User: The target is a bacterial HAD family hydrolase, or possibly one domain of it: MSVIQLDIDETLVQAIGVRAIKAFIERQLSLLRVQYLGEKMTQAMQQAGFDHDKEVEEARQEAWQEYKAKYLPQL

The starting design is an 80-residue minibinder: SLKRRRRMYAEILSLMDDDDAKEIIELAASAVKSLEKITGIEYSEEEIEELIVEVMDLMLDAAQGNDEEGAEIIASLLTQ

The predicted pose of the binder on its target:
């Protein structure tokens, strides 16, 4: 875990409030994490050679059920 | 189709580093859990899996520059 300290303009803190500033920062950090992980997924998709929009036959239900048991058991 | 996307994500996750794949699954599951709290709906197991796929769709679209609003929706769900 890392700690980052920020100097925030006192006038802004008084106008908006510490809770609002904290919520804004936390949301921006979550957005950054979403984008970072999405980039990792994009790289893996390119390595696998997937065409995201390409149509494929739909008869693979059995493989999906086995995958769910391996990767999504907590749901 | 949803079936094709499920297979694609299964393969993508299997090709990724295990820690990264785990983070993606946990992030998507957390977003869905927040959605359950907001809506008050208890989703079935099948519905949860569909929602996880939809979250991963939004993550890919955002990373490709196609849907920046999707990433903000996920971030909002994660900070509930």
């Amino acid at each position: 875990m890392s700690v980052i300290q920020l100097d925030i303009d006192e006038t802004l803190v008084q106008a908006i409030g510490v809770r609002a500033i904290k919520a804004f920062i936390e949301r921006q950090l979550s957005l950054l994490r979403v984008q970072y992980l999405g980039e990792k997924m994009t790289q893996a998709m390119q390595q696998a050679g997937f065409d995201h929009d390409k149509e494929v036959e739909e008869a693979r239900q059995e493989a999906w059920q086995e995958y769910k048991a391996k990767y999504l058991p907590q749901l | 189709s949803l079936k094709r996307r499920r297979r694609m994500y299964a393969e993508i996750l299997s090709l990724m580093d295990d820690d990264d794949a785990k983070e993606i699954i946990e992030l998507a599951a957390s977003a869905v859990k927040s959605l359950e709290k907001i809506t008050g709906i208890e989703y079935s197991e099948e519905e949860i899996e569909e929602l996880i796929v939809e979250v991963m769709d939004l993550m890919l679209d955002a990373a490709q520059g196609n849907d920046e609003e999707g990433a903000e929706i996920i971030a909002s769900l994660l900070t509930q």

Where does it sit?

Model: Its four helices meet a largely helical surface, including the hydrophobic target residues L31, V34, L37, M41, M45 and F50. Every structure and outcome here is computed rather than measured. Each trial makes replacements in the reference, the best binder so far.

User: Binder I24, in helix 2, rests against target L37 and M41. Estimate whether I24->V improves, impairs or maintains binding.

Model: It likely improves binding, and this becomes the reference. Valine keeps both contacts, while binder I12 now reaches target M41. The smaller side chain may let its neighbours settle around that methionine.

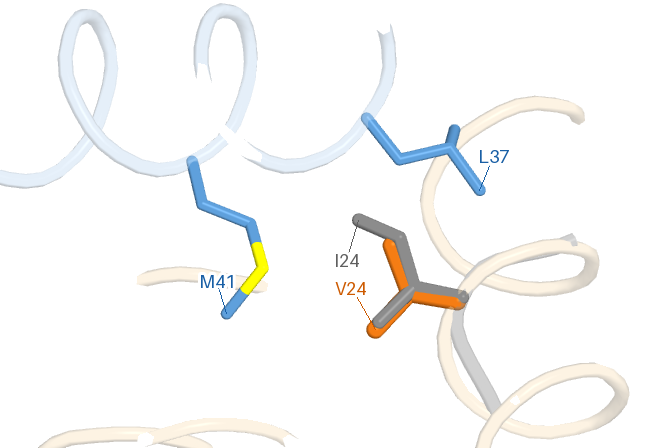
Binder I24->V beside target L37 and M41, with the old side chain gray, the new one orange and target residues blue. Each close-up shows one of several predicted models, with close polar atoms joined by dashes; the text follows the consensus of the predictions, so the two can differ.

User: Binder V24 touches target L37 and M41, and T79 in helix 4 touches target E26 and hydrogen-bonds to R27. Would V24->I/T79->S disrupt binding?

Model: Yes, binding is predicted to suffer. Isoleucine keeps the same partners, but binder I12 leaves target M41, and serine loses the hydrogen bond. Undoing the previous gain probably explains at least part of this.

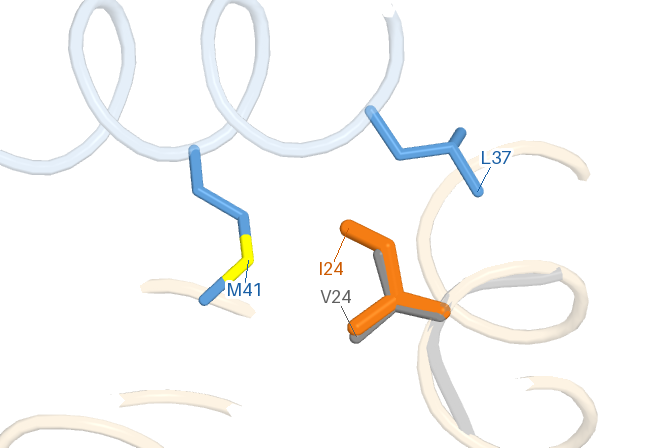
Binder V24->I beside target L37 and M41.

User: The backbone of binder S1 hydrogen-bonds to target E62, and D20 in helix 2 grazes target Y36, L37 and K40. Weaker or stronger with S1->R/D20->W?

Model: Weaker, by prediction. Tryptophan lies against target Y36 and K40, but arginine finds no lasting partner. The lost hydrogen bond or the lost acid near target K40 may outweigh the added surface.

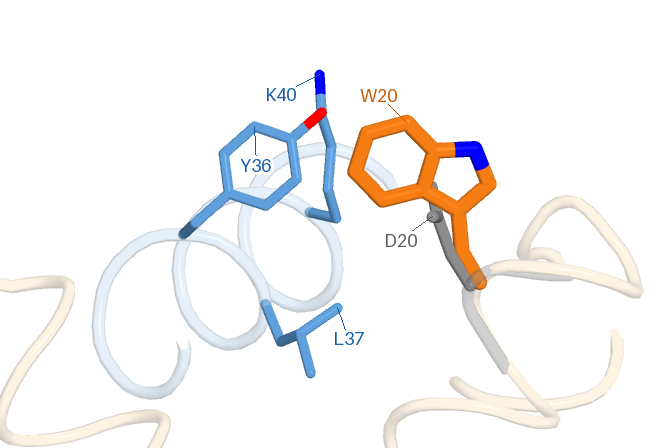
Binder D20->W beside target Y36, L37 and K40.

User: Binder I12 in helix 1 and L60 in helix 3 both touch target M41 and M45, and L60 also meets T42. Relative to the reference, is I12->T/L60->Q tighter or looser?

Model: Looser in the model, with no reliable placement of the binder. Both replacements bring polar groups to a greasy methionine patch, a plausible cause, though their shares are unknown.

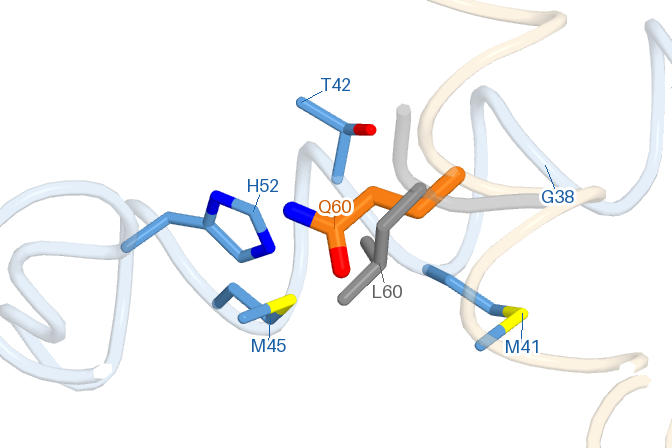
Binder L60->Q near target M41, T42 and M45.

User: Binder L27 in helix 2 touches target R33 and V34, and M59 in helix 3 touches target L37 and M41. Does L27->P/M59->Q lose affinity?

Model: Yes, predicted affinity falls sharply, and the binding arrangement is uncertain. Proline tends to break helices and glutamine suits hydrophobic neighbours poorly, so either could be responsible.

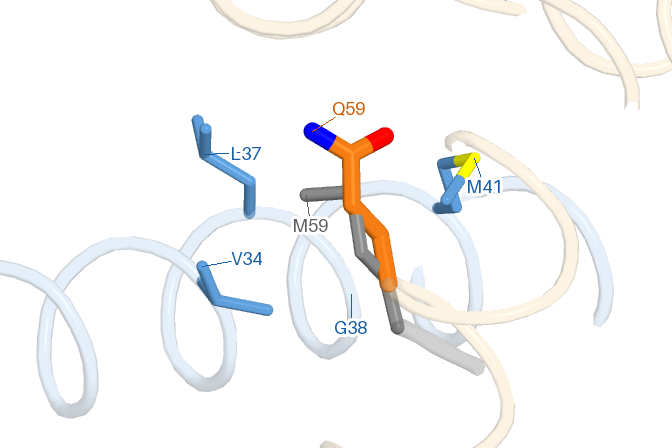
Binder M59->Q near target L37 and M41.

User: Binder M56, in helix 3, leans on target M41. In the model, does M56->I tighten or loosen the complex?

Model: It loosens the modelled complex. Isoleucine still touches target M41, but binder Y9 loses that residue and binder L60 loses target T42. A stiff, branched side chain may fit this crowded spot less well than flexible methionine.

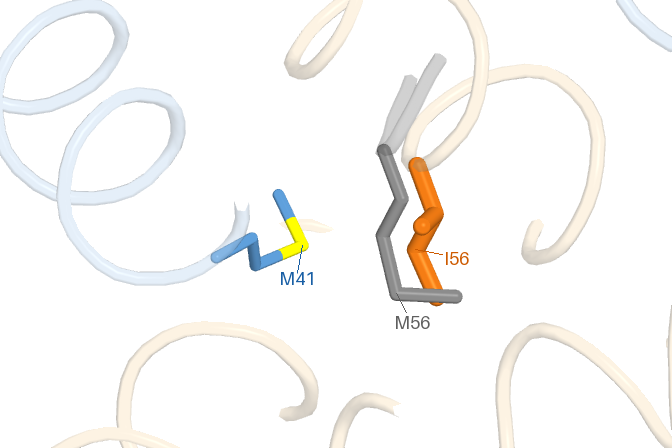
Binder M56->I beside target M41.

User: Binder E11, in helix 1, touches target A48 and F50. What is your estimate for E11->I?

Model: It likely maintains binding, and the reference stays. Isoleucine keeps target F50 and trades A48 for R60, suggesting that the acid group is dispensable here.

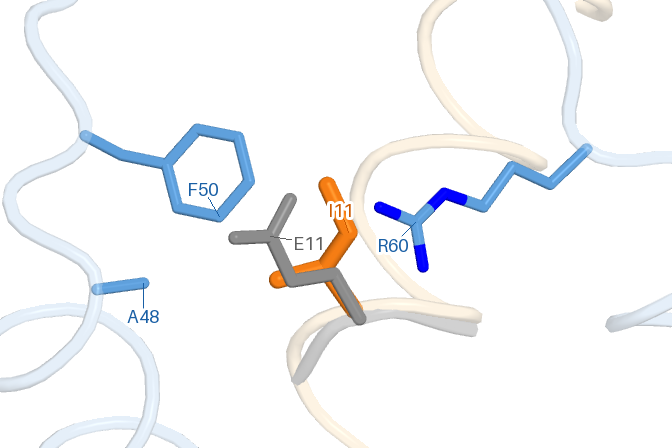
Binder E11->I near target A48, F50 and R60.

User: Binder Y9 in helix 1 touches target M41, and Q64 in helix 3 hydrogen-bonds to target H52. Would Y9->I/Q64->N disrupt binding?

Model: No, predicted binding looks undisturbed, and neither is kept. Isoleucine only brushes target M41, while asparagine stays against H52 and hydrogen-bonds to T42. A new salt bridge between binder D20 and target K40 may offset the lost packing.

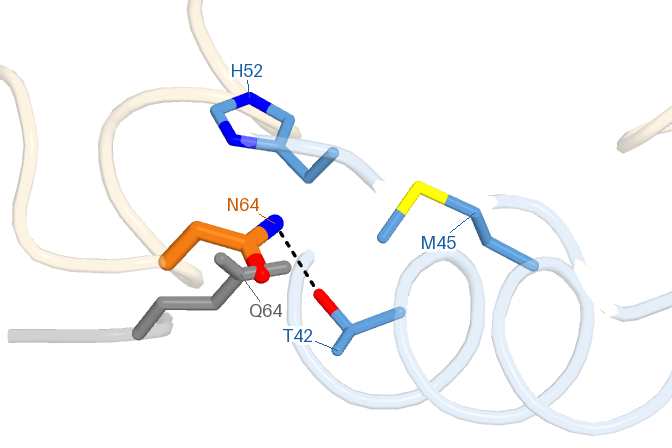
Binder Q64->N near target T42 and H52.

User: Binder A62 in helix 3 has no lasting target contact, and N66 in the following loop skims target H52. Weaker or stronger with A62->Y/N66->K?

Model: Stronger, by prediction, and both enter the reference. The binder shifts, tyrosine spreads over target L31, V34 and Q35, and lysine forms a salt bridge with target E57, despite the like-charged R60 nearby. Both the added surface and the charge pair could help.

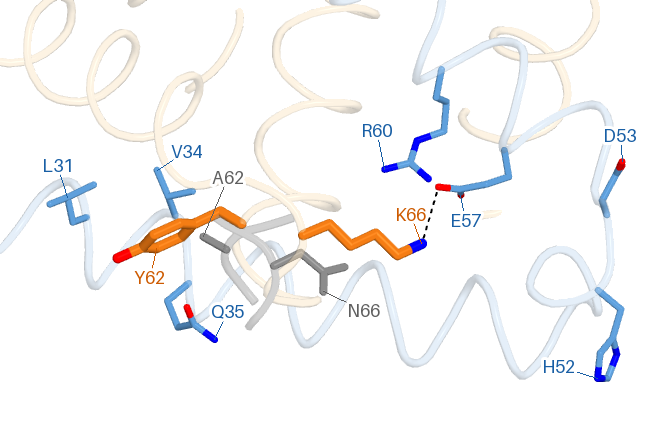
Binder A62->Y/N66->K with target L31, V34, Q35, E57 and R60.

User: In helix 1, binder R5 touches target A59 and R60, and I12 touches target M41, A44 and M45. Is R5->L/I12->V tighter or looser than the reference?

Model: Neither; predicted affinity about matches, so the reference stands. Leucine meets target E55, V56 and A59, and valine keeps both methionines, exchanging A44 for F50. Both changes may be neutral, or they may cancel.

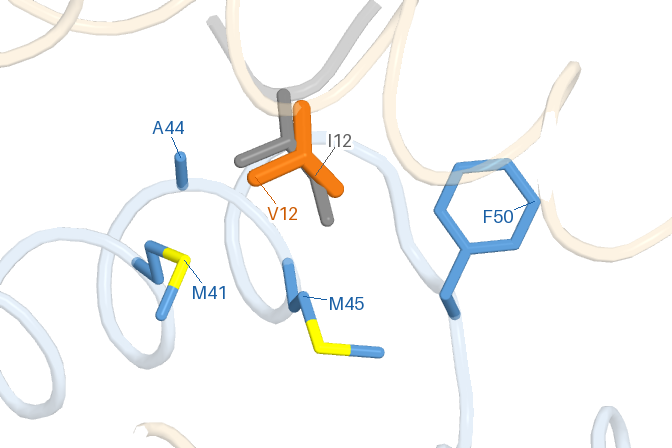
Binder I12->V near target M41, A44, M45 and F50.

User: In helix 3, binder E54 touches target A63 and Y67, and L60 touches target M41, T42, M45 and R60. Does E54->D/L60->F lose affinity?

Model: Yes, predicted affinity drops. The binder shifts, the shorter aspartate loses its hold, and phenylalanine meets target T42, M45 and H52 but misses M41. The ring may be too bulky, though aspartate could share the blame.

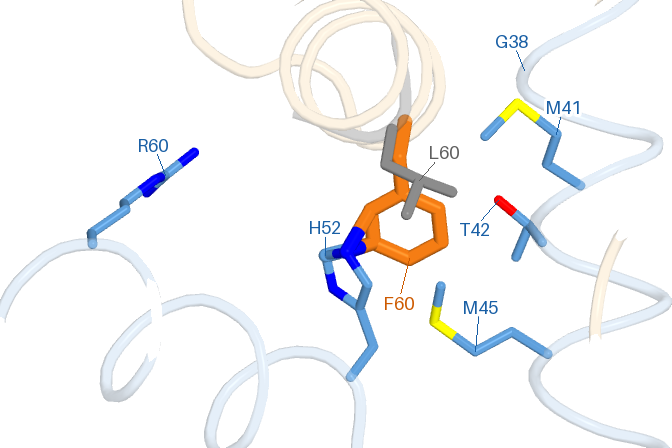
Binder L60->F near target M41, T42, M45 and H52.

User: Binder E11 touches target A48 and F50, and binder A63 in helix 3 sits against target G38 and E39. Does E11->K/A63->M tighten or loosen the modelled complex?

Model: It loosens it greatly in the model. Lysine keeps the same partners and methionine adds target Q35, so the local contacts offer little explanation. Glycine lets a neighbouring helix come very close, and methionine may crowd that approach, but the charge reversal could also matter.

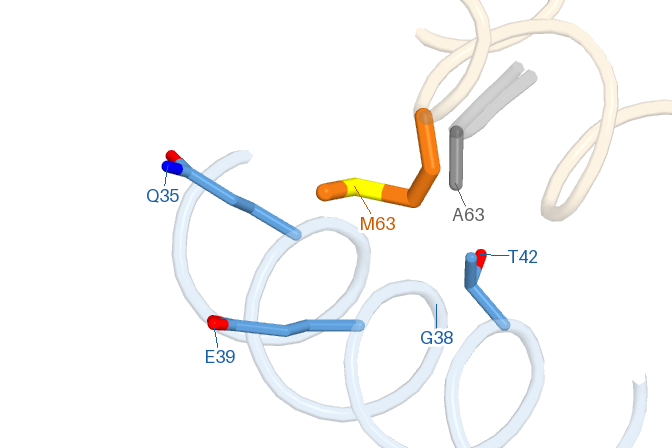
Binder A63->M near target Q35, G38 and E39.

User: Binder M59 touches target V34, L37 and M41, and binder L60 touches target M41, T42, M45 and R60. Estimate the effect of M59->I/L60->N.

Model: It likely impairs binding severely. Isoleucine retains its partners, while asparagine hydrogen-bonds to target T42 and H52 and abandons both methionines. Those bonds probably cannot repay the lost hydrophobic cover, although isoleucine may contribute to the decline.

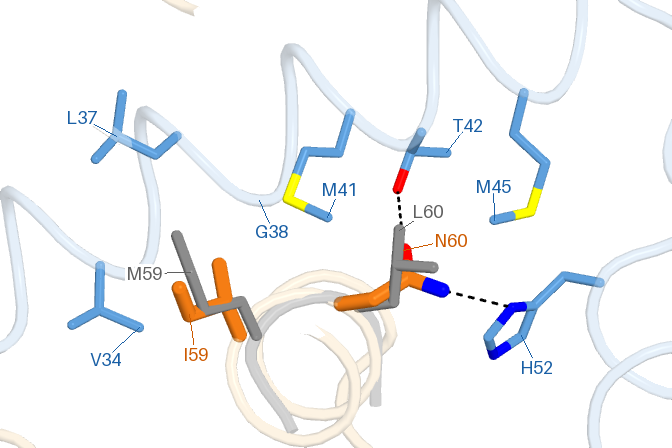
Binder M59->I/L60->N with target V34, L37, M41, T42, M45 and H52.

User: Binder L60 has those same partners, and binder K66 pairs with target E57. Would L60->G/K66->W disrupt binding?

Model: Yes, the prediction is weaker binding. Glycine hardly reaches target M41 and T42, and tryptophan rests on H52 without the salt bridge. A cavity, a floppier helix or the missing charge could each be costly.

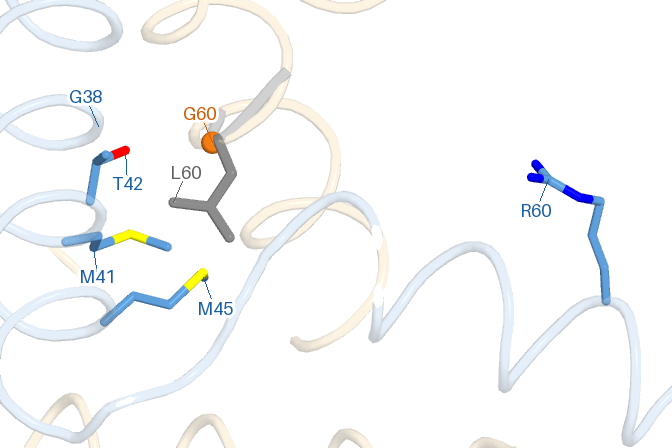
Binder L60->G near target M41, T42 and M45.

User: Binder E54 touches target A63 and Y67, and binder A63 touches target G38 and E39. Weaker or stronger with E54->N/A63->E?

Model: Weaker, as computed. Asparagine keeps only target Y67. Glutamate hydrogen-bonds to target T42, but binder Q64 loses its own bond there. Placing a larger, acidic side chain beside target E39 may also be unfavourable.

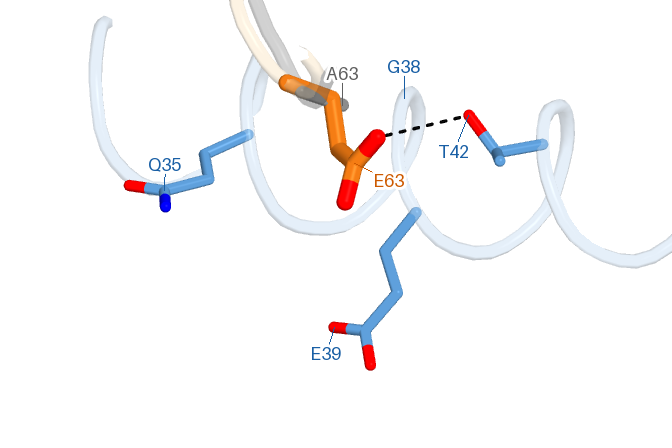
Binder A63->E near target G38, E39 and T42.

User: Binder A75, in helix 4, touches target L31. Is A75->L tighter or looser than the reference?

Model: Looser, in the prediction. Leucine adds target S30, yet distant binder R5 loses target A59 and R60. The extra bulk may nudge the whole binder out of its seat.

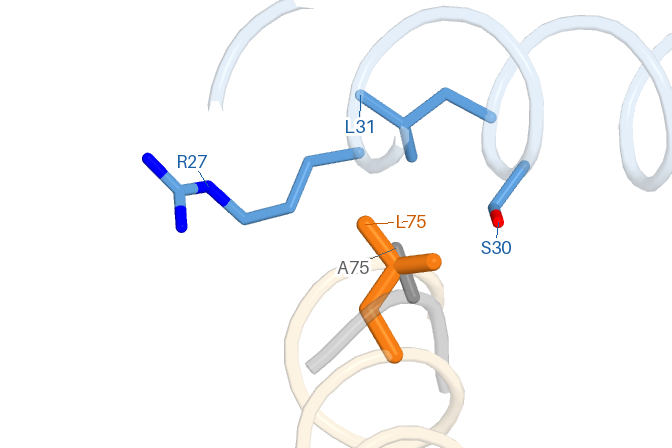
Binder A75->L near target S30 and L31.

User: Binder Y9 touches target M41, and D57 in helix 3 forms a salt bridge and a backbone hydrogen bond with target R60. Does Y9->V/D57->R lose affinity?

Model: Yes, it is expected to. The binder shifts, valine meets target W64 instead, and arginine has no stable partner. Since isoleucine at position 9 is tolerated in an earlier pair, the charge reversal near target R60 is a reasonable but unproven suspect.

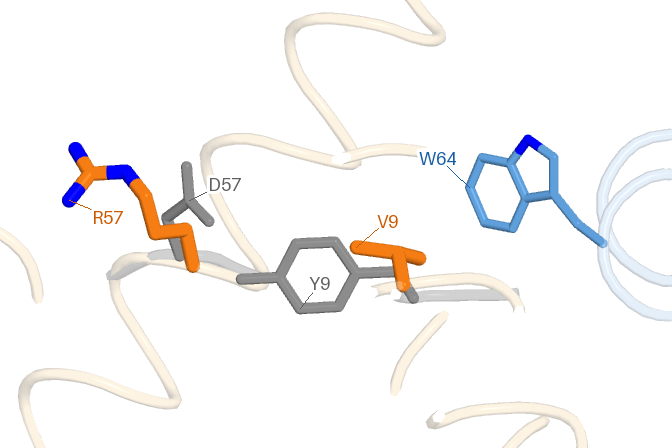
Binder Y9->V/D57->R with target W64.

User: Binder R5 touches target A59 and R60, and binder L60 touches target M41, T42, M45 and R60. In the model, does R5->L/L60->V tighten or loosen the complex?

Model: It tightens the modelled complex, and both join the reference. Leucine meets target E55, V56 and A59, valine covers M41, M45 and H52, and binder R4 gains a salt bridge to target E58. Compact, nonpolar valine may suit the methionine patch, but neither replacement is tested alone.

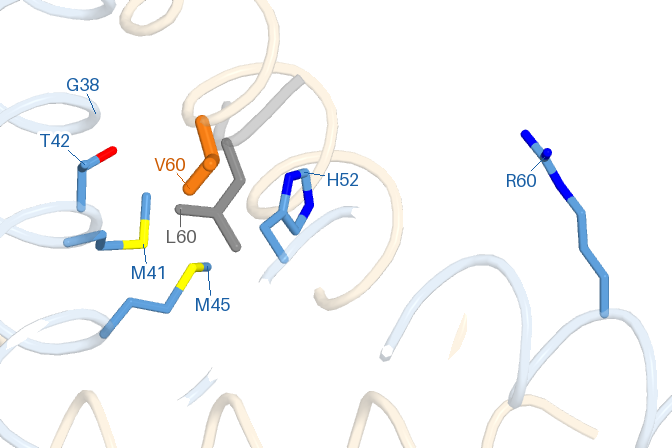
Binder L60->V near target M41, M45 and H52.

User: Binder Q64 hydrogen-bonds to target T42 and H52, and E72 in helix 4 grazes target R27 and L31. Estimate the effect of Q64->R/E72->D.

Model: It likely impairs binding severely, leaving no trustworthy placement. Long, charged arginine may not fit where glutamine bonds, though aspartate, a poorer helix former, could contribute.

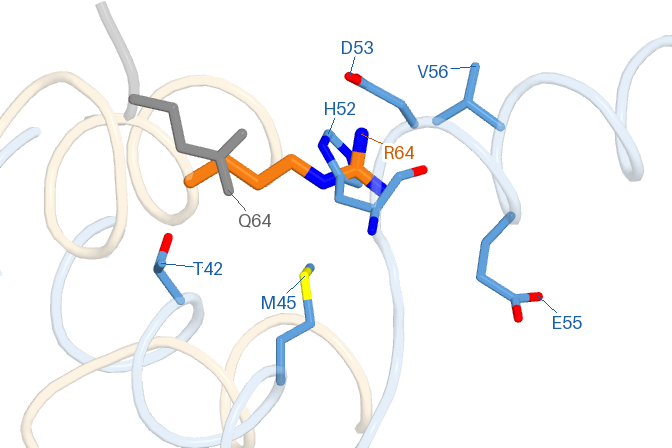
Binder Q64->R near target T42 and H52.

User: Which design is best overall?

Model: The one carrying R5->L/I24->V/L60->V/A62->Y/N66->K, which is predicted to bind far better than the start, with a confidently modelled interface: SLKRLRRMYAEILSLMDDDDAKEVIELAASAVKSLEKITGIEYSEEEIEELIVEVMDLMVDYAQGKDEEGAEIIASLLTQ

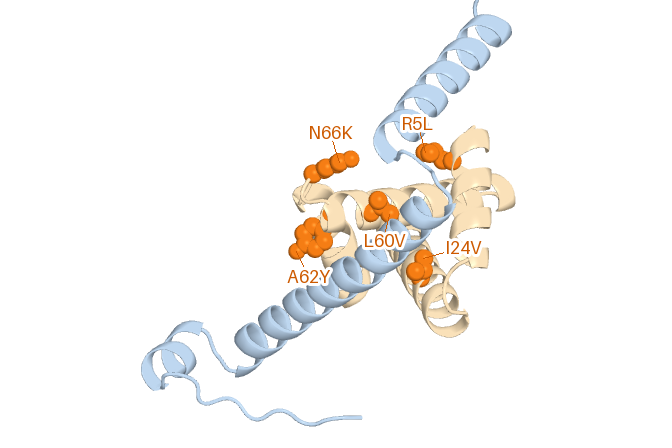
The final complex, with the target pale blue, the binder pale orange and side chains that differ from the start as orange spheres.

User: What does this target want from a binder?

Model: The predictions favor a close, nonpolar fit around target L37, M41 and M45, supplied by binder Y9, I12, V24, M56, M59 and V60. Shape matters: valine is preferred to isoleucine at 24, and methionine to isoleucine at 56. At 60, valine features in the best design, whereas pairs containing glutamine, asparagine, glycine or phenylalanine fare worse.

Around that core, the favored design has binder Y62 over target L31, V34 and Q35, binder L5 against target V56 and A59, and small alanines at binder 63 and 75. Its polar contacts include binder Q64 with target T42 and H52, binder D57 with target H52, and salt bridges from binder R4 to target E55, E58 and E62 and from binder K66 to target D53.

The predictions argue against polar side chains on the methionine patch, bulk opposite target G38 or at binder 75, proline in helix 2, and arginine at binder 57 or 64. Most of these warnings come from paired replacements, so they are less certain for any single residue.